# Side-chain mutations in a minibinder against a putative phage protein

The target is a putative phage protein from Lactobacillaceae, possibly a single domain of it.

Target sequence: MLMPKPDYAIYPAVFSRDADDGYYVVTFPDVPDTISQGKTLTDAVKNAPDALGVALPDYSSYPTPTPLRDVQRAFPGDIVSLVGVDLRAARRKRRDSTVRKSVTIPQSLDHAARRAGINFSATLTEALERALEHRQN

Starting binder sequence: RRYFRNYRRVFRRVRRAVRESLREYVRKSGGRSREELEREFDERLERQMRTLLGGKVDEAEFRRLRRKFRNALLDEFLREFQ

Predicted starting complex, target first:
Amino acid sequence: MLMPKPDYAIYPAVFSRDADDGYYVVTFPDVPDTISQGKTLTDAVKNAPDALGVALPDYSSYPTPTPLRDVQRAFPGDIVSLVGVDLRAARRKRRDSTVRKSVTIPQSLDHAARRAGINFSATLTEALERALEHRQN
Amino acid sequence: RRYFRNYRRVFRRVRRAVRESLREYVRKSGGRSREELEREFDERLERQMRTLLGGKVDEAEFRRLRRKFRNALLDEFLREFQ
Repeated sequence: MLMPKPDYAIYPAVFSRDADDGYYVVTFPDVPDTISQGKTLTDAVKNAPDALGVALPDYSSYPTPTPLRDVQRAFPGDIVSLVGVDLRAARRKRRDSTVRKSVTIPQSLDHAARRAGINFSATLTEALERALEHRQN
Repeated sequence: RRYFRNYRRVFRRVRRAVRESLREYVRKSGGRSREELEREFDERLERQMRTLLGGKVDEAEFRRLRRKFRNALLDEFLREFQ
């Protein structure tokens, strides 16, 4: 029933120059929590695929790209271009940036968590983040 | 330009504030390791994002946004201040 995830995705990106410092901020209308930057336009273009690669693997289904012409019309003062990302490489890079840990938990907890569909890695990461917030360092 | 609801502006403000705060830290502390600078960056990123977004997004959205801002800023700031 599930469709295979594509190995490549293309989205329109908006490159907005910050007049105060000259940096370009890159945003994606279809992936709104994704952001990137570059000191120059060249740097921004080089960095933009990585931003998509960080964001997209978390999606259960990928957003439909807005037609480039519509994005150009919505952002007439900005540079608008298509940005592609190799999603197979991005998923591999994501796995390589994490550390594998072996832990032991009570069997009844393991069974209950699996029945509930709990993601063990995400839950552990969140719990550690909370614990670290209390320690300040 | 509702697509950018505030994240572009929030990002620029956070970037500026964190850069200024790290610059001051580096001037006062002298030498620092990459690990120390990364820790100081993460603390300042959290503080500035809480100032601008606290109460406006739930915790899950805040953490997702923080991860994205971190990805956009960390390596550049490490190169700038190491």

All structures and effects described here are computed predictions, and none has been measured in the laboratory.

## Position 11 and helix 2

The first mutant changes binder Phe11 to Lys, and predicted binding is reduced relative to the reference, the best design so far (here the starting binder). Phe11, in helix 1, rests on the target's Val25, Ile35 and Gln37. The mutant cannot be placed confidently on the target, plausibly because a charged amine is poorly suited to this largely nonpolar patch.

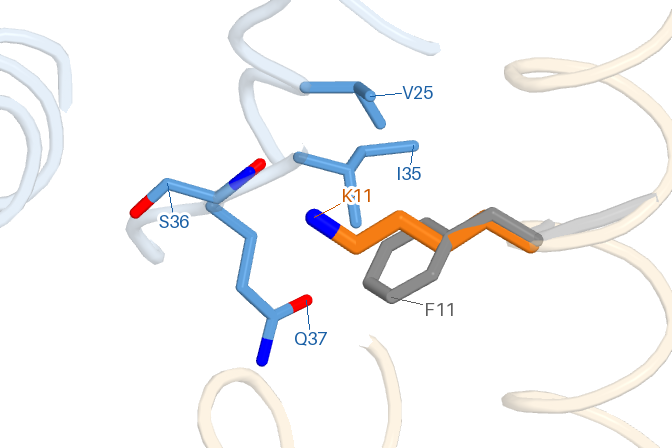
Phe11 to Lys, overlaid on the reference pose, with the old side chain in gray, the new one in orange and target Val25, Ile35 and Gln37 in blue. Here and below, any dashes link polar atoms that lie close in one sampled model; a bond that most other predictions lack is treated as absent in the text.

Mutating Phe11 to Trp also reduces predicted binding. No reliable pose emerges to replace the packing on target Val25, Ile35 and Gln37. Since tryptophan is aromatic too, the result suggests that the size and shape of the ring matter.

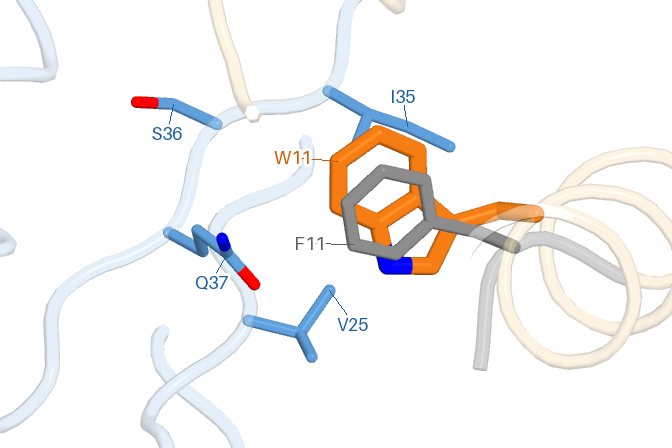
Phe11 to Trp beside target Val25, Ile35, Ser36 and Gln37.

With Arg39 to Glu in helix 2, predicted binding is improved. Neither side chain makes a persistent target contact. Elsewhere, binder Asn71 gains packing on target Val54, while binder Ala72 loses it on target Ile35. These shifts do not clearly explain the gain, although reversing a charge in so arginine-rich a binder may act indirectly. This mutant becomes the reference.

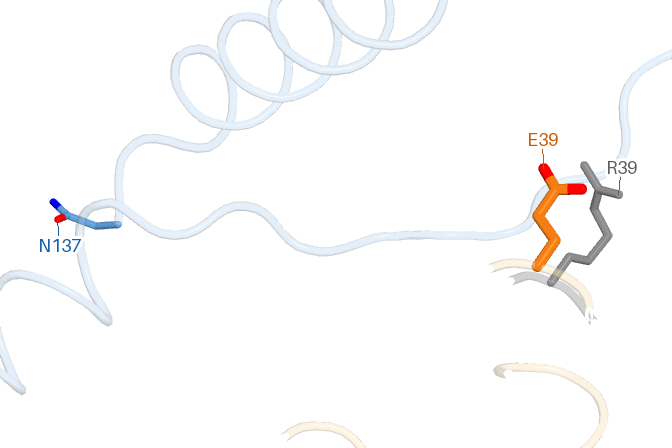
Arg39 to Glu, shown with target Asn137.

## Contacts along helices 1 and 3

Glu76 to Trp, in helix 3, reduces predicted binding. The glutamate both packs against and hydrogen-bonds to target Tyr23, whereas tryptophan keeps only the packing. The backbone of binder Ala72 also loses its hydrogen bond to target Gln37. This site appears to need a hydrogen-bond acceptor more than additional bulk.

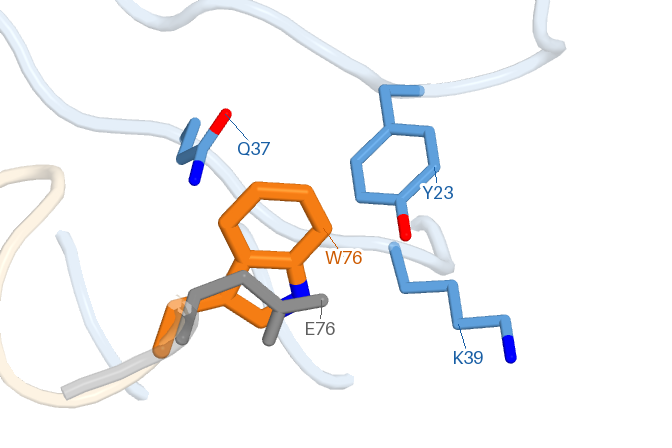
Glu76 to Trp near target Tyr23, Gln37 and Lys39.

After Arg12 to Asn in helix 1, predicted binding is essentially unchanged. Asparagine still lies against target Asp18 and Val25 but cannot keep the salt bridge to Asp18. Binder Arg16 takes up that bridge and packs on target Asp20 and Asp21, which may compensate, although binder Arg15 loses its hydrogen bond to target Gln37. The mutation is not retained.

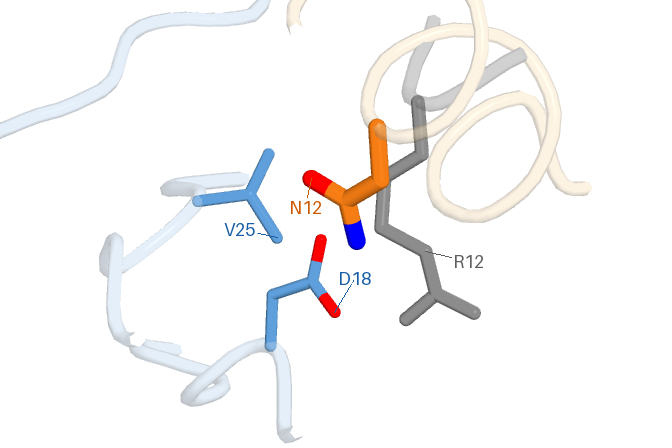
Arg12 to Asn with target Asp18 and Val25.

Combining Phe4 to Trp with Leu73 to Phe greatly reduces predicted binding. Near the start of helix 1, the larger ring moves from target Pro29 and Phe75 to Thr27 and Pro32. In helix 3, Phe73 presses on target Gln37, which leucine only grazed. Some packing is gained elsewhere, but binder Arg8 loses its salt bridge to target Asp78, and binder Phe11 leaves target Val25. The added bulk may unseat helix 1, though neither mutation can be singled out.

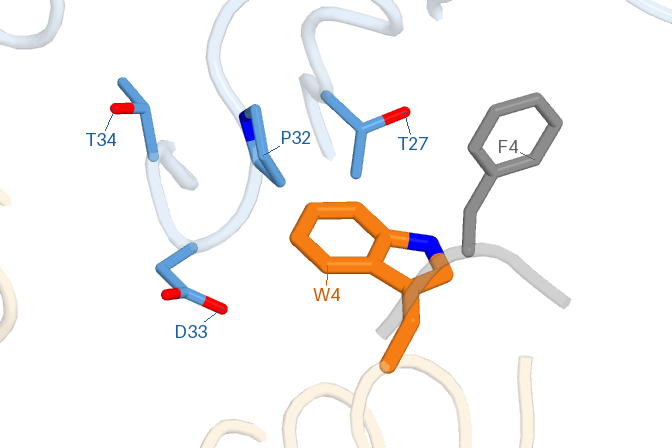
Phe4 to Trp near target Thr27, Pro32 and Asp33, with the reference binder overlaid on the mutant pose.

The next mutant pairs Arg64 to Leu with Lys68 to Ile, both in helix 3, and predicted binding is sharply reduced. In the reference, Arg64 lies against target Asp58, while Lys68 packs on target Asp33 and Ala55 and forms salt bridges to Asp33 and Asp58. The mutant has no dependable pose. Replacing positive side chains with hydrocarbons probably leaves these acids without partners, but the share of each mutation is unknown.

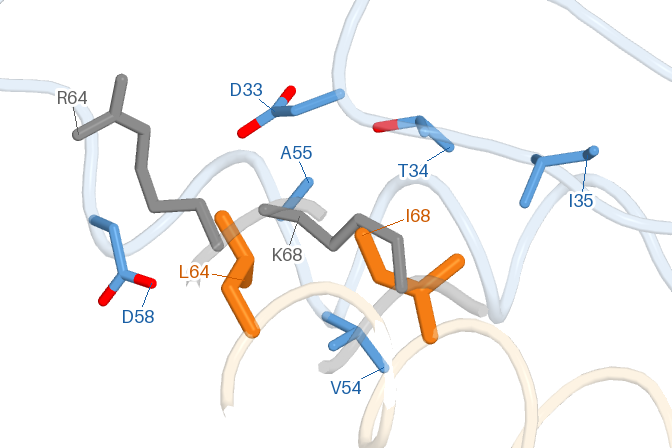
Lys68 to Ile and Arg64 to Leu facing target Asp33, Val54, Ala55 and Asp58.

For Arg16 to Asp together with Arg67 to Ile, predicted binding is reduced. In helix 1, a salt bridge to target Asp20 gives way to a negative charge near target Asp21. In helix 3, Ile67 merely brushes target Val54, giving up the bridge to Asp58 while removing a like-charge approach to target Arg94. Binder Ala72 also loses its backbone hydrogen bond to target Gln37. Poorer charge matching at either mutated site could be responsible.

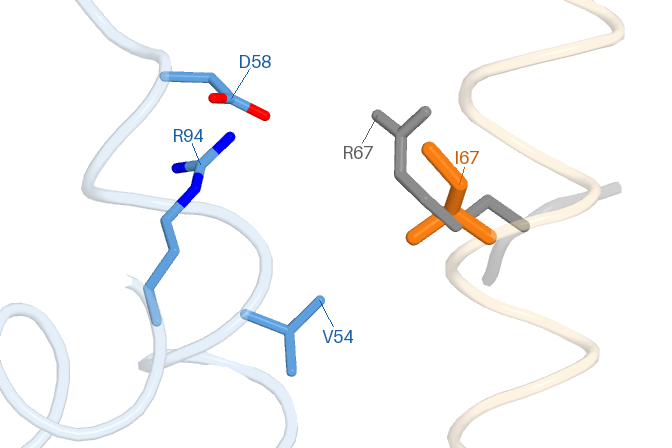
Arg67 to Ile beside target Val54, Asp58 and Arg94.

Tyr7 to Met with Arg8 to Tyr leaves predicted binding about the same. In helix 1, methionine preserves the packing on target Asp33. Tyr8 still covers target Ser16 and Val25 but lacks the arginine's hydrogen bond to Ser16 and salt bridge to target Asp78. New contacts, from binder Tyr3 to target Pro32 and from binder Arg12 to target Asp20, may offset these losses. Neither mutation is carried forward.

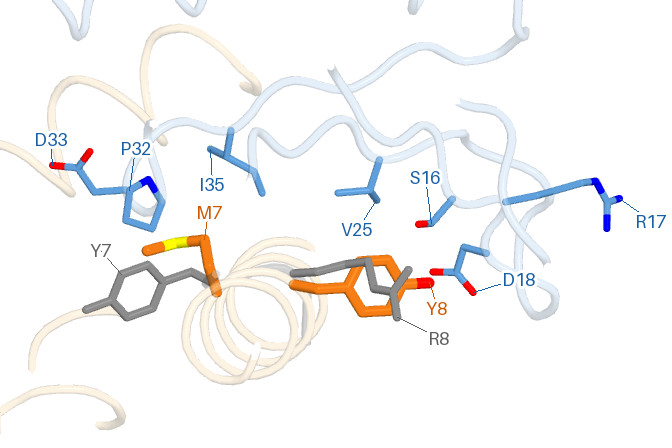
Arg8 to Tyr and Tyr7 to Met among target Ser16, Val25, Pro32 and Asp33.

When Phe11 is mutated to Leu, predicted binding is greatly reduced. The pose becomes uncertain, even though leucine is chemically compatible with target Val25 and Ile35. Together with the lysine and tryptophan mutants, this implies that the patch needs the particular fit of a phenyl ring, and that hydrophobicity alone is insufficient.

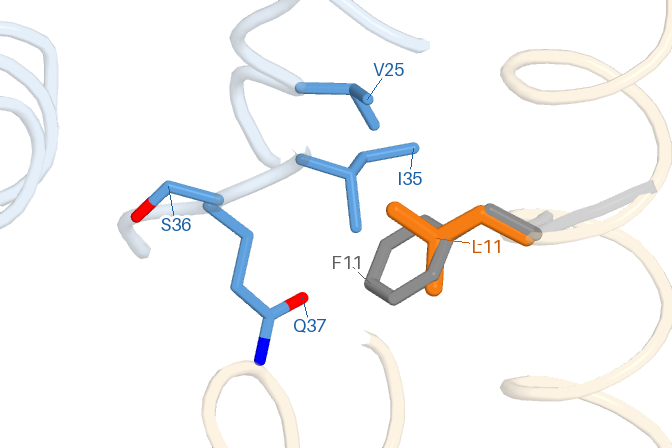
Leu in place of Phe11, overlaid on the reference pose, with target Val25, Ile35 and Gln37.

## Charged positions and the start of helix 1

Glu61 to Arg, in helix 3, improves predicted binding. The glutamate has no lasting target contact, whereas arginine reaches Asp33 in a target loop and forms a salt bridge. Another bridge appears between binder Asp42 and target Arg100. Matching the loop's negative charge is a likely source of the gain, and Arg61 joins Glu39 in the reference.

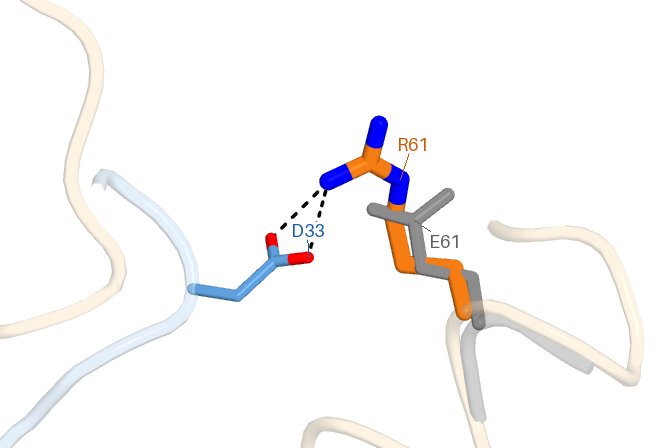
Glu61 to Arg with target Asp33.

Phe4 to Ile combined with Arg12 to Gly improves predicted binding again. Ile4 keeps the packing on target Pro29 and Phe75, and exchanges Ala74 for Thr27. Binder Arg1 now lies against target Ala74 and Phe75 and hydrogen-bonds to the Ala74 backbone. Gly12 scarcely reaches target Asp18, giving up a salt bridge that the asparagine mutant had already suggested was dispensable. The start of helix 1 may seat better, but the two effects cannot be separated. Both mutations enter the reference.

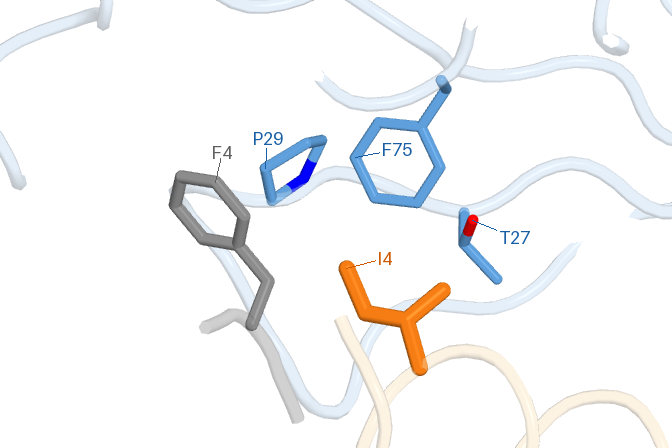
Phe4 to Ile against target Thr27, Pro29 and Phe75, with the earlier binder overlaid on the mutant pose.

In the mutant carrying Arg8 to Tyr and Glu38 to Pro, predicted binding is strongly reduced. Tyr8 retains packing on target Ser16 and Val25 but loses Thr27, the Ser16 hydrogen bond and the Asp78 salt bridge. Pro38 abandons a salt bridge to target Arg100 and may distort helix 2, since proline cannot donate a backbone hydrogen bond. Binder Arg1 also leaves target Ala74 and Phe75. The earlier tolerance of Tyr8 points toward proline as the cause, although that background was different.

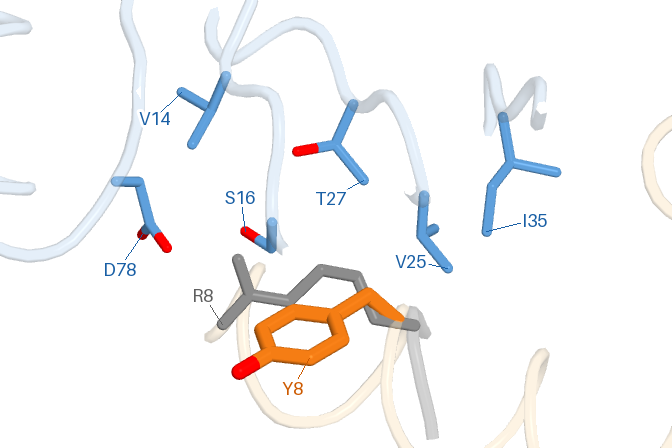
Arg8 to Tyr with target Ser16, Val25, Thr27 and Asp78.

## Around target Asp33, Ile35 and Tyr23

Arg61 to Lys plus Ala72 to Leu, both in helix 3, reduces predicted binding. Lysine keeps the salt bridge to target Asp33, and Leu72 keeps the packing on target Ile35 while gaining a backbone hydrogen bond to Gln37. The local contacts thus offer no explanation. The cost may lie in helix 1, where binder Arg1, Arg8 and Arg16 lose interactions with target Ala74, Thr27 and Asp21, respectively.

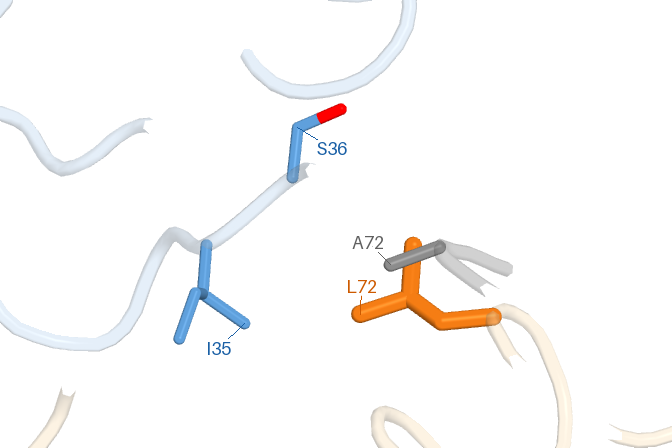
Ala72 to Leu beside target Ile35 and Ser36.

Glu76 to Arg causes a large reduction in predicted binding. In this reference, the glutamate hydrogen-bonds to target Tyr23 and Gln37 and lies against Tyr23 and Lys39. Arginine forfeits those bonds and brings a positive charge next to target Lys39, while binder Arg19 loses its hold on Tyr23. As with tryptophan, the loss of an acceptor probably matters, here compounded by repulsion.

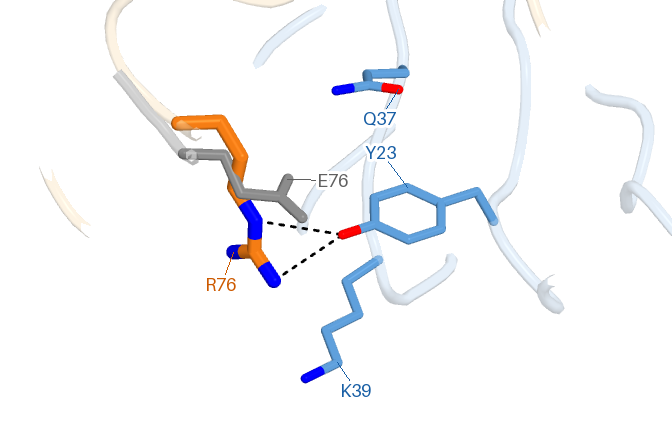
Glu76 to Arg facing target Tyr23, Gln37 and Lys39.

With Tyr7 to Leu and Glu36 to Gln, predicted binding is improved. Leu7 maintains the packing on target Asp33 and Ile35 without the tyrosine's hydrogen bond to the Asp33 backbone, and binder Tyr3 also loses a hydrogen bond to Asp33. Position 36, in helix 2, makes no consistent target contact in either form. The contacts do not account for the gain, which cannot be assigned to one mutation. Both are retained.

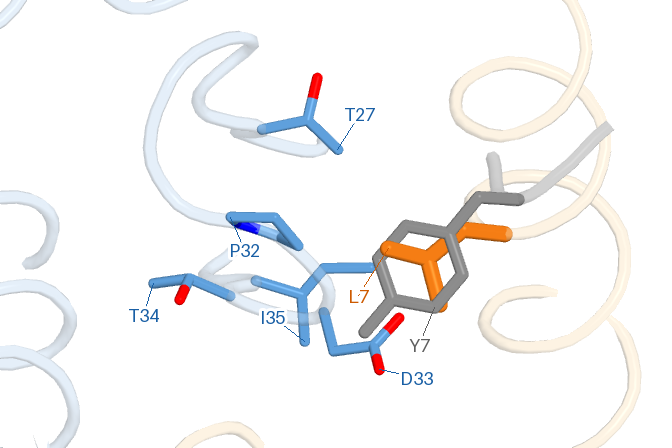
Tyr7 to Leu beside target Pro32, Asp33 and Ile35.

## The interface as a whole

The best design carries Phe4 to Ile, Tyr7 to Leu, Arg12 to Gly, Glu36 to Gln, Arg39 to Glu and Glu61 to Arg. Its interface is modelled with confidence, and its predicted binding is greatly improved over that of the starting binder.

Final binder sequence: RRYIRNLRRVFGRVRRAVRESLREYVRKSGGRSREQLEEEFDERLERQMRTLLGGKVDEARFRRLRRKFRNALLDEFLREFQ

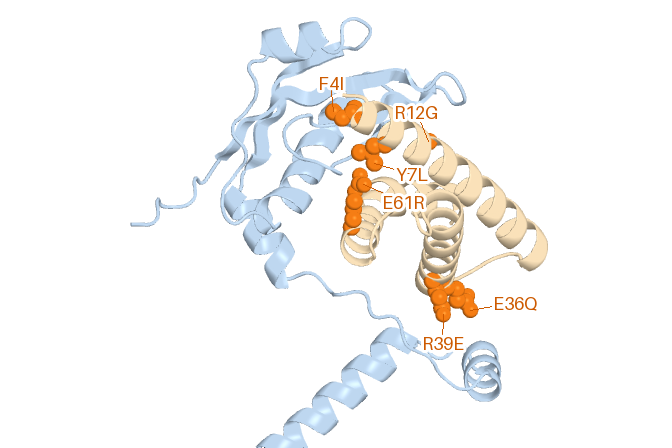
The final complex, with the target in pale blue, the binder in pale orange and side chains that differ from the start as orange spheres.

The predictions favor a nonpolar strip on helix 1, centered on Phe11 against target Val25, Ile35 and Gln37. Aliphatic residues fit beside it, with Ile4 on target Thr27, Pro29 and Phe75 and Leu7 on target Asp33 and Ile35, although each was introduced with another mutation.

Around this strip, the favored design meets the target's acids with positive side chains. Binder Arg15 and Arg16 face the Asp18, Asp20 and Asp21 cluster, Arg8 reaches Asp78, Arg61 pairs with Asp33, and Arg67 pairs with Asp58. Of these, Arg61 has the most direct support, while Arg8 can be replaced in at least one context. Position 12 needs no charge. Position 76 favors glutamate, which accepts hydrogen bonds from target Tyr23 and Gln37, and Glu39 is preferred to arginine despite lacking a steady contact.

The predictions argue against lysine, leucine or tryptophan at position 11, and against tryptophan or arginine at 76. On evidence from paired mutations only, they also discourage enlarging positions 4 and 73 together, removing the positive charges at 64 and 68 or at 16 and 67, combining Lys61 with Leu72, and placing proline at position 38 in helix 2.